User: The target is barrier to autointegration factor 1 from Amphiprion.

Target sequence: MVPLSSVRMSPTKKQRNFVSELIGDKPVTALPGVRPDLGKKLQQKGYERADKLLGRFLVMRRDTEAFSDWLRRTSGAKPHLATSCINALQEYCDNNL

Starting binder: MKKRLKKSTRKKIIKRLKEIMSDDFPDIAEILEKMIEEEEKNNEDENEIVEELKRFLKIFDFLKKQRRKQ

In silico complex, binder last:
């Protein structure tokens, strides 16, 4: 039997680190769900740092679906990865903004 | 007409946001302008739009300061 917690280990630690620290000039790959290949695609669109992606998320907060659509179109992110990124961005906003 | 007065105030705040965002948030000012155009099209209260823009000023100023603290 595979524990469900072992399948979801990455959101726990990576999300905890992201939401508990100052964003600084962290790379976009510091976000949950943003692996190196996804990060490269975001960098090509001018979103190499997490603060830039957070800024876009903030101005698009009223349309969370549009942000998810944009993220998936721009980076090819699968829905569960886009969700992980959005959840971390939302928790960061709740903790710090 | 309230639209004329609101347009001037909104324009000043957007200009300030663009100054804060200039090098670090290249596409966000354009998205913000599109968002404001849509809110105006939906007849949202201009005071609410201005207050939302003031919140964005505080948020982006905060994000810019965090980068400098590194």

Advisor: All structures and binding outcomes here are computational estimates, and none has been measured.

User: What does T9E+I28L+E52D do to the binder? T9 has no steady contact, I28 packs against the target's G55, R56 and V59, and E52 forms a salt bridge with target R62.

Advisor: Predicted binding is stronger, making this the running best. E9 stays off the interface, and L28 rests on target G55 and R56. Binder D52 and E39 now both pair with target R61 instead of R62. That regrouping may help, but no single mutation can take the credit.

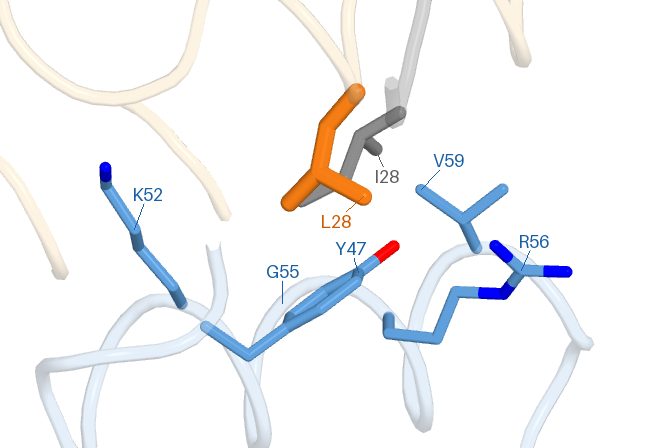
I28L is shown near target G55, R56 and V59, with the old side chain gray, the new one orange and target residues blue. Each close-up shows one of several predicted models, with close polar atoms joined by dashes; the text counts only contacts that most of the models share.

User: What about F56I? This phenylalanine in binder helix 3 lies against target V59.

Advisor: The modelled interaction gets weaker, so F56 stays. I56 touches target R61 instead of V59. A shorter, branched side chain probably covers this hydrophobic spot less well than a ring.

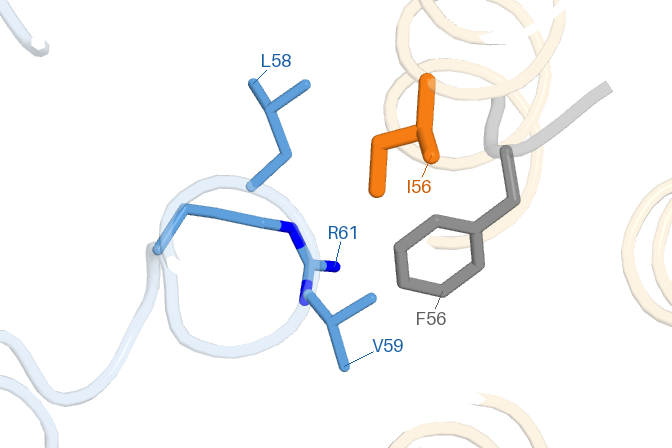
F56I is shown with target L58, V59 and R61.

User: And R67Y? Binder R67 forms a salt bridge with target D51 and lies against target R49, despite their like charges.

Advisor: It is predicted to bind far more weakly and is dropped. No reliable binding arrangement emerges. Tyrosine cannot form the salt bridge, which may be an important anchor.

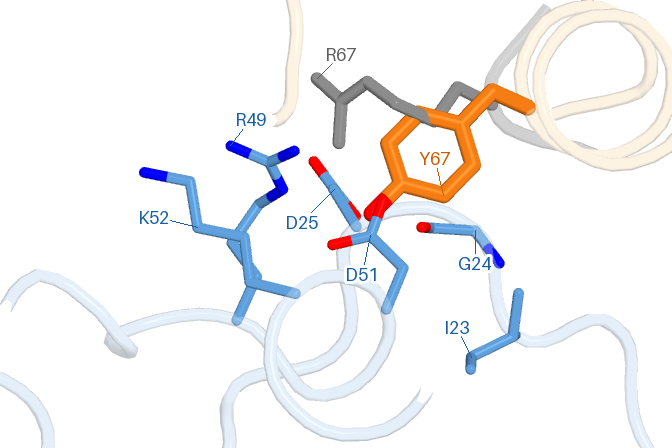
R67Y is overlaid on the earlier design's pose, near target R49 and D51.

User: How does F56A fare, replacing the ring that meets target V59?

Advisor: Predicted binding is much weaker, and F56 is again retained. The model cannot place the binder with confidence. Alanine removes more hydrophobic surface than isoleucine does, which plausibly explains the larger loss.

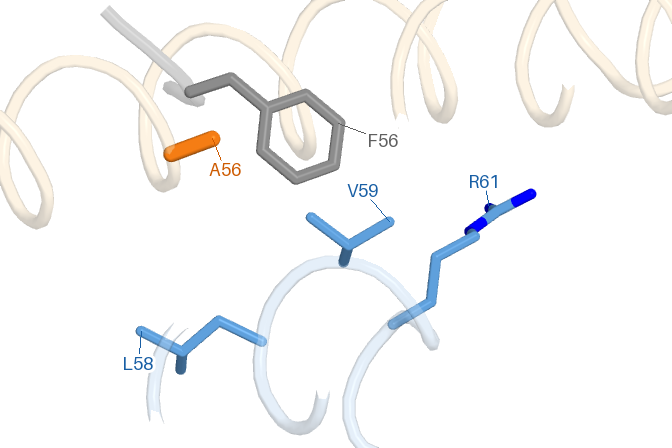
F56A is shown with target L58, V59 and R61.

User: What happens with L63N? This helix 3 leucine only grazes target D51, L54, G55 and L58.

Advisor: The design is predicted to bind more weakly and is set aside. The binder shifts, and N63 hydrogen bonds to the backbone of target G24, while binder L28 leaves target G55. Leucine may help seat the helix on a largely nonpolar patch, even through light contact.

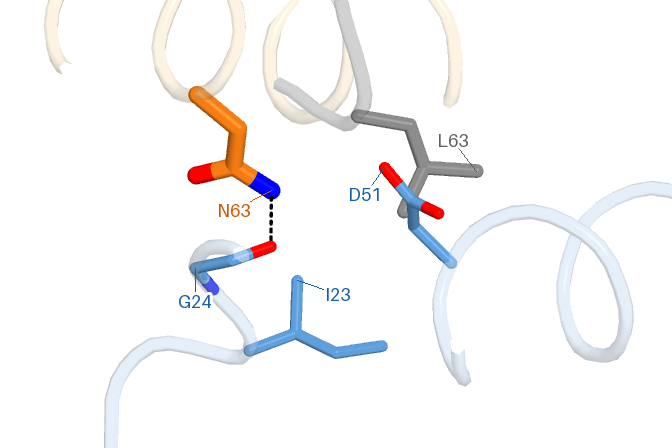
L63N is shown with target I23, G24 and D51, the old binder overlaid on the new pose.

User: And F62Y? The binder's ring sits against target Y92, N96 and L97.

Advisor: This is predicted to be damaging, so F62 remains. Y62 keeps only the contact with target L97. The added hydroxyl may keep the ring from settling against the other two.

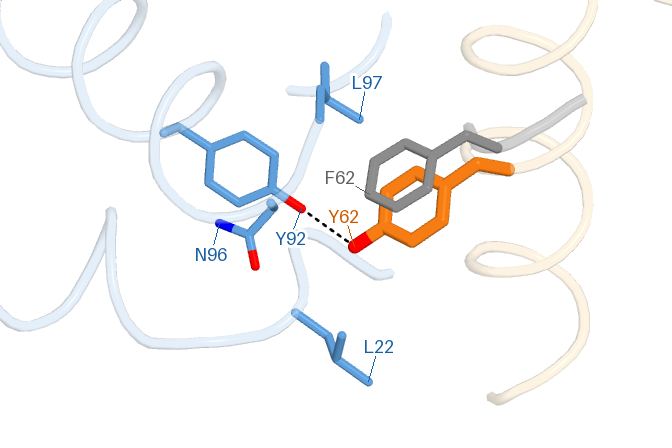
F62Y is shown with target L22, Y92, N96 and L97.

User: What does L28Y do? The leucine, in binder helix 2, rests on target G55 and R56.

Advisor: The modelled interaction gets far weaker, and L28 stays. The placement becomes uncertain. Glycine lets a partner come close to the target helix, and that close fit may leave no room for a tyrosine ring.

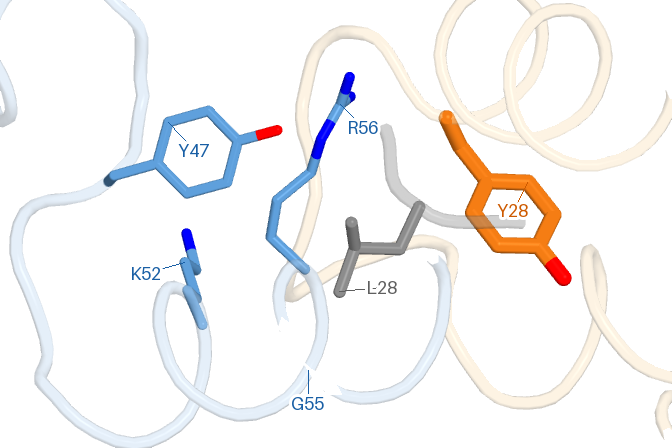
L28Y is shown with target Y47, K52, G55 and R56.

User: How about I59A? This helix 3 isoleucine packs against target L58.

Advisor: Predicted binding is much stronger, and this becomes the running best. A59 touches target L97, while binder F60 gains contact with target L58. The smaller side chain probably lets the helix settle and its neighboring ring pack better.

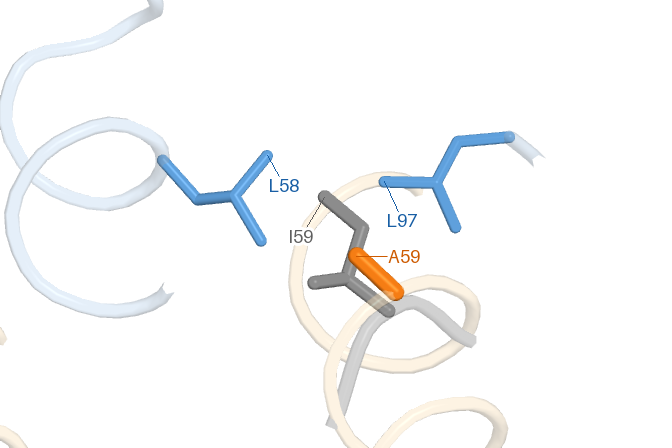
I59A is shown with target L58 and L97.

User: What about E39I+Q66T+R67E? Binder E39 pairs with target R61, Q66 touches target I23, and R67 pairs with target D51 beside R49.

Advisor: The combination is predicted to be severely damaging and is discarded. There is no dependable model of the complex. Two salt bridges become impossible, and E67 would bring a negative charge toward target D51, though the individual effects cannot be separated.

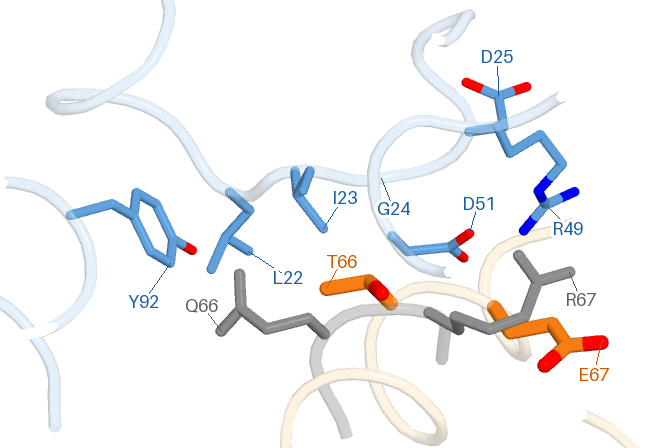
R67E and Q66T are shown with target I23, R49, D51 and Y92.

User: And M35D+R67Y+K69I? Binder M35 brushes target V59 and R61, R67 pairs with target D51, and K69 touches target L22.

Advisor: This design is predicted to bind much more weakly and is not kept. D35 and I69 make no steady contact. Y67 hydrogen bonds to target R49, D51 and the G24 backbone, but these bonds may not make up for the salt bridge. R67Y is predicted to be damaging alone too, although the other mutations could contribute.

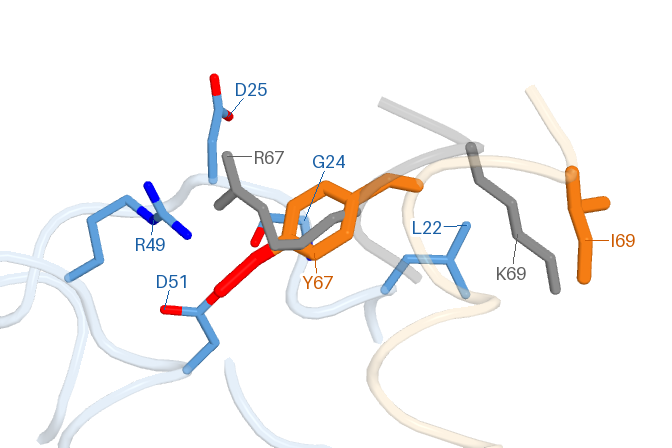
R67Y and K69I are shown with target L22, G24, R49 and D51.

User: What does M35Q do? The methionine, in binder helix 2, has only glancing contact with target V59 and R61.

Advisor: The modelled interaction gets stronger, giving a new running best. Q35 hydrogen bonds to the backbone of target V59, and binder L32 now packs on that valine. Glutamine seems to have both the reach and the hydrogen bond donor for this spot, whereas methionine lacks the donor and aspartate lacks both.

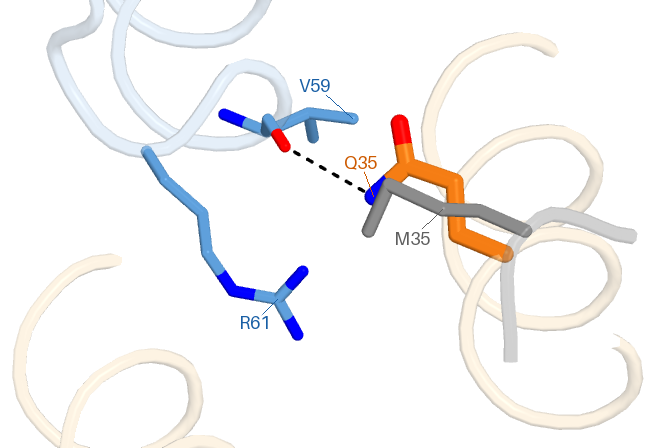
M35Q is shown with target V59 and R61.

User: How does Q66F fare? In the running best, Q66 touches target L22 and I23 and hydrogen bonds to target Y92.

Advisor: Predicted binding is far weaker, so Q66 stays. F66 touches only target L22. Despite the hydrophobic neighbors, this site seems to need a flexible side chain whose polar tip can meet target Y92.

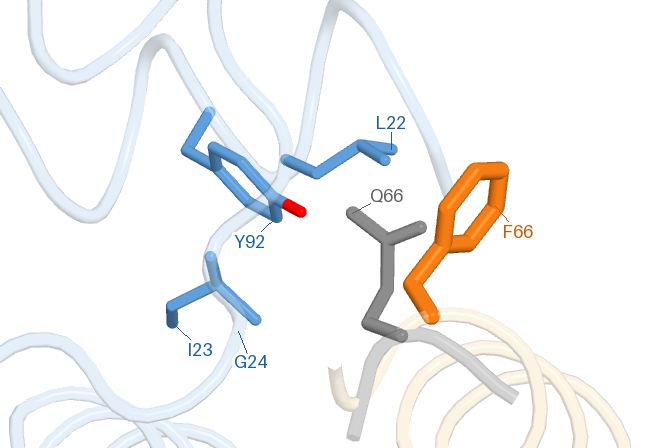
Q66F is shown with target L22, I23, G24 and Y92.

User: And A29F? This alanine in binder helix 2 has no steady target contact.

Advisor: It is predicted to be tolerated, with no clear gain, so the running best stands. F29 also stays clear of the target, which probably explains why its bulk matters little.

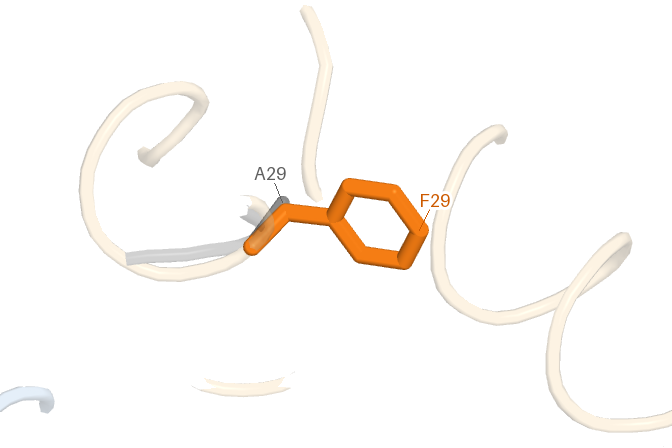
A29F is shown, with no target residue close enough to draw.

User: What about K3N, in binder helix 1? The lysine makes no lasting contact with the target.

Advisor: Predicted binding is about the same, and K3 is kept. N3 makes no steady contact either, so the charge here seems unimportant to the interface.

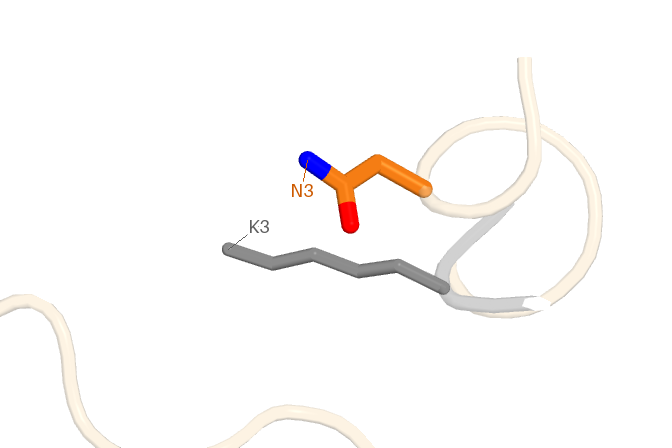
K3N is shown, with no target residue in drawing range.

User: What happens with L28K? Binder L28 now lies against target G55, R56 and V59.

Advisor: The modelled interaction gets much weaker, and leucine is retained. K28 keeps those contacts and adds target Y47, but binder L32 loses target V59. A positive charge near target R56, on an otherwise nonpolar patch, probably costs more than the extra contact returns.

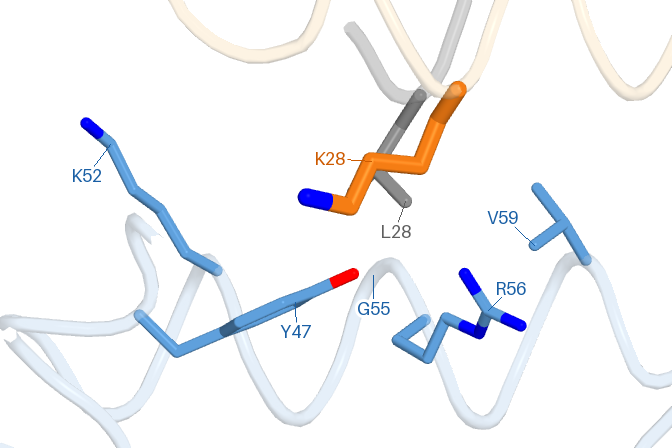
L28K is shown with target Y47, G55, R56 and V59.

User: And L63Y+Q66K+K69I? Binder L63 skims target I23, D51, L54 and L58, Q66 touches target L22 and I23 and bonds to Y92, and K69 touches target L22.

Advisor: It is predicted to bind far more weakly and is dropped. The model finds no convincing fit. Crowding by Y63 or loss of the glutamine's hydrogen bond could be responsible, but this design cannot single out a cause.

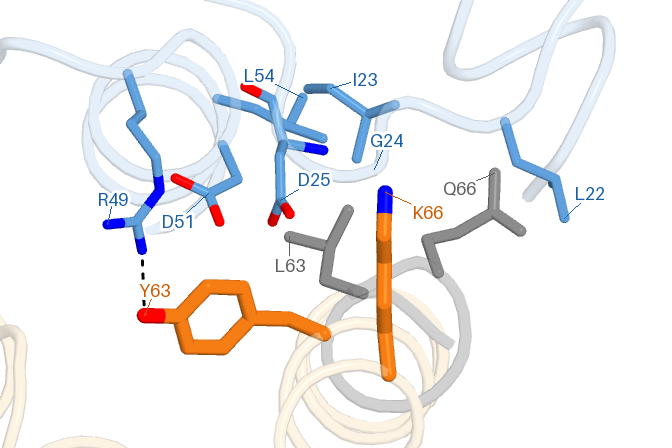
L63Y and Q66K are shown with target L22, I23, D51 and L54.

User: How about I31W? This helix 2 isoleucine is only lightly in touch with target R56 and V59.

Advisor: Predicted binding is essentially unchanged, so I31 stays. W31 packs more fully on both, but binder L28 loses target V59 and Q35 loses its hydrogen bond. The gains and losses may cancel.

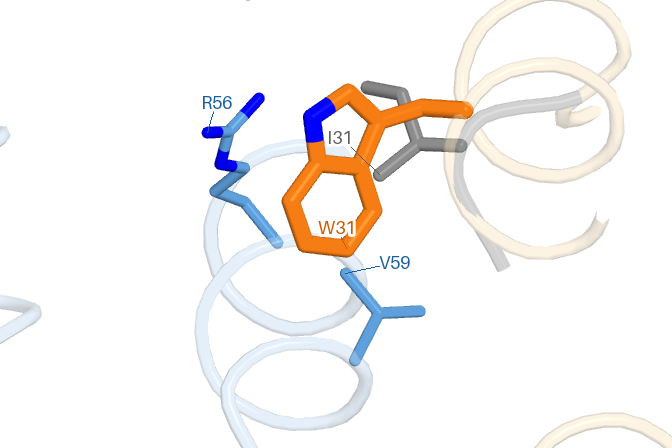
I31W is shown with target R56 and V59.

User: What does F56Y do? Binder F56 currently packs against target V59 and R61.

Advisor: The mutation is predicted to be tolerated but is not carried forward. Y56 still covers target V59 and hydrogen bonds to its backbone, while losing contact with R61. Given the isoleucine and alanine results, the aromatic ring appears to be what matters.

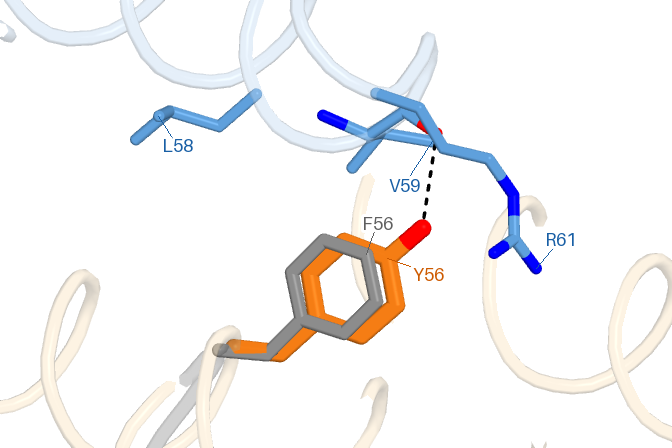
F56Y is shown with target L58, V59 and R61.

User: Which design is best overall?

Advisor: The one carrying T9E+I28L+M35Q+E52D+I59A, which is predicted to bind much more tightly than the start.

Final binder: MKKRLKKSERKKIIKRLKEIMSDDFPDLAEILEKQIEEEEKNNEDENEIVEDLKRFLKAFDFLKKQRRKQ

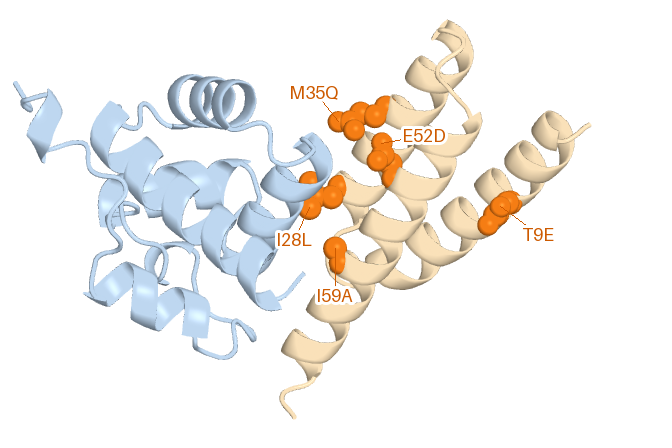
The final complex is shown with the target pale blue, the binder pale orange and side chains that differ from the start as orange spheres.

User: What does this target want from a binder?

Advisor: The predictions favor close hydrophobic packing over target G55, L58 and V59, supplied by binder L28, L32, F60 and an aromatic ring at 56. Nearby, they favor small alanine at binder position 59, leucine at 63 and phenylalanine at 62, the last against target Y92, N96 and L97.

Around this core, they favor glutamines at binder positions 35 and 66, bonding to the target's V59 backbone and Y92, and arginine at 67 facing target D51. Binder E39 and D52 pair with target R61, though neither is tested alone.

The predictions argue against tyrosine or lysine at binder position 28, smaller side chains at 56, tyrosine at 62, asparagine at 63, phenylalanine at 66 and giving up the arginine at 67.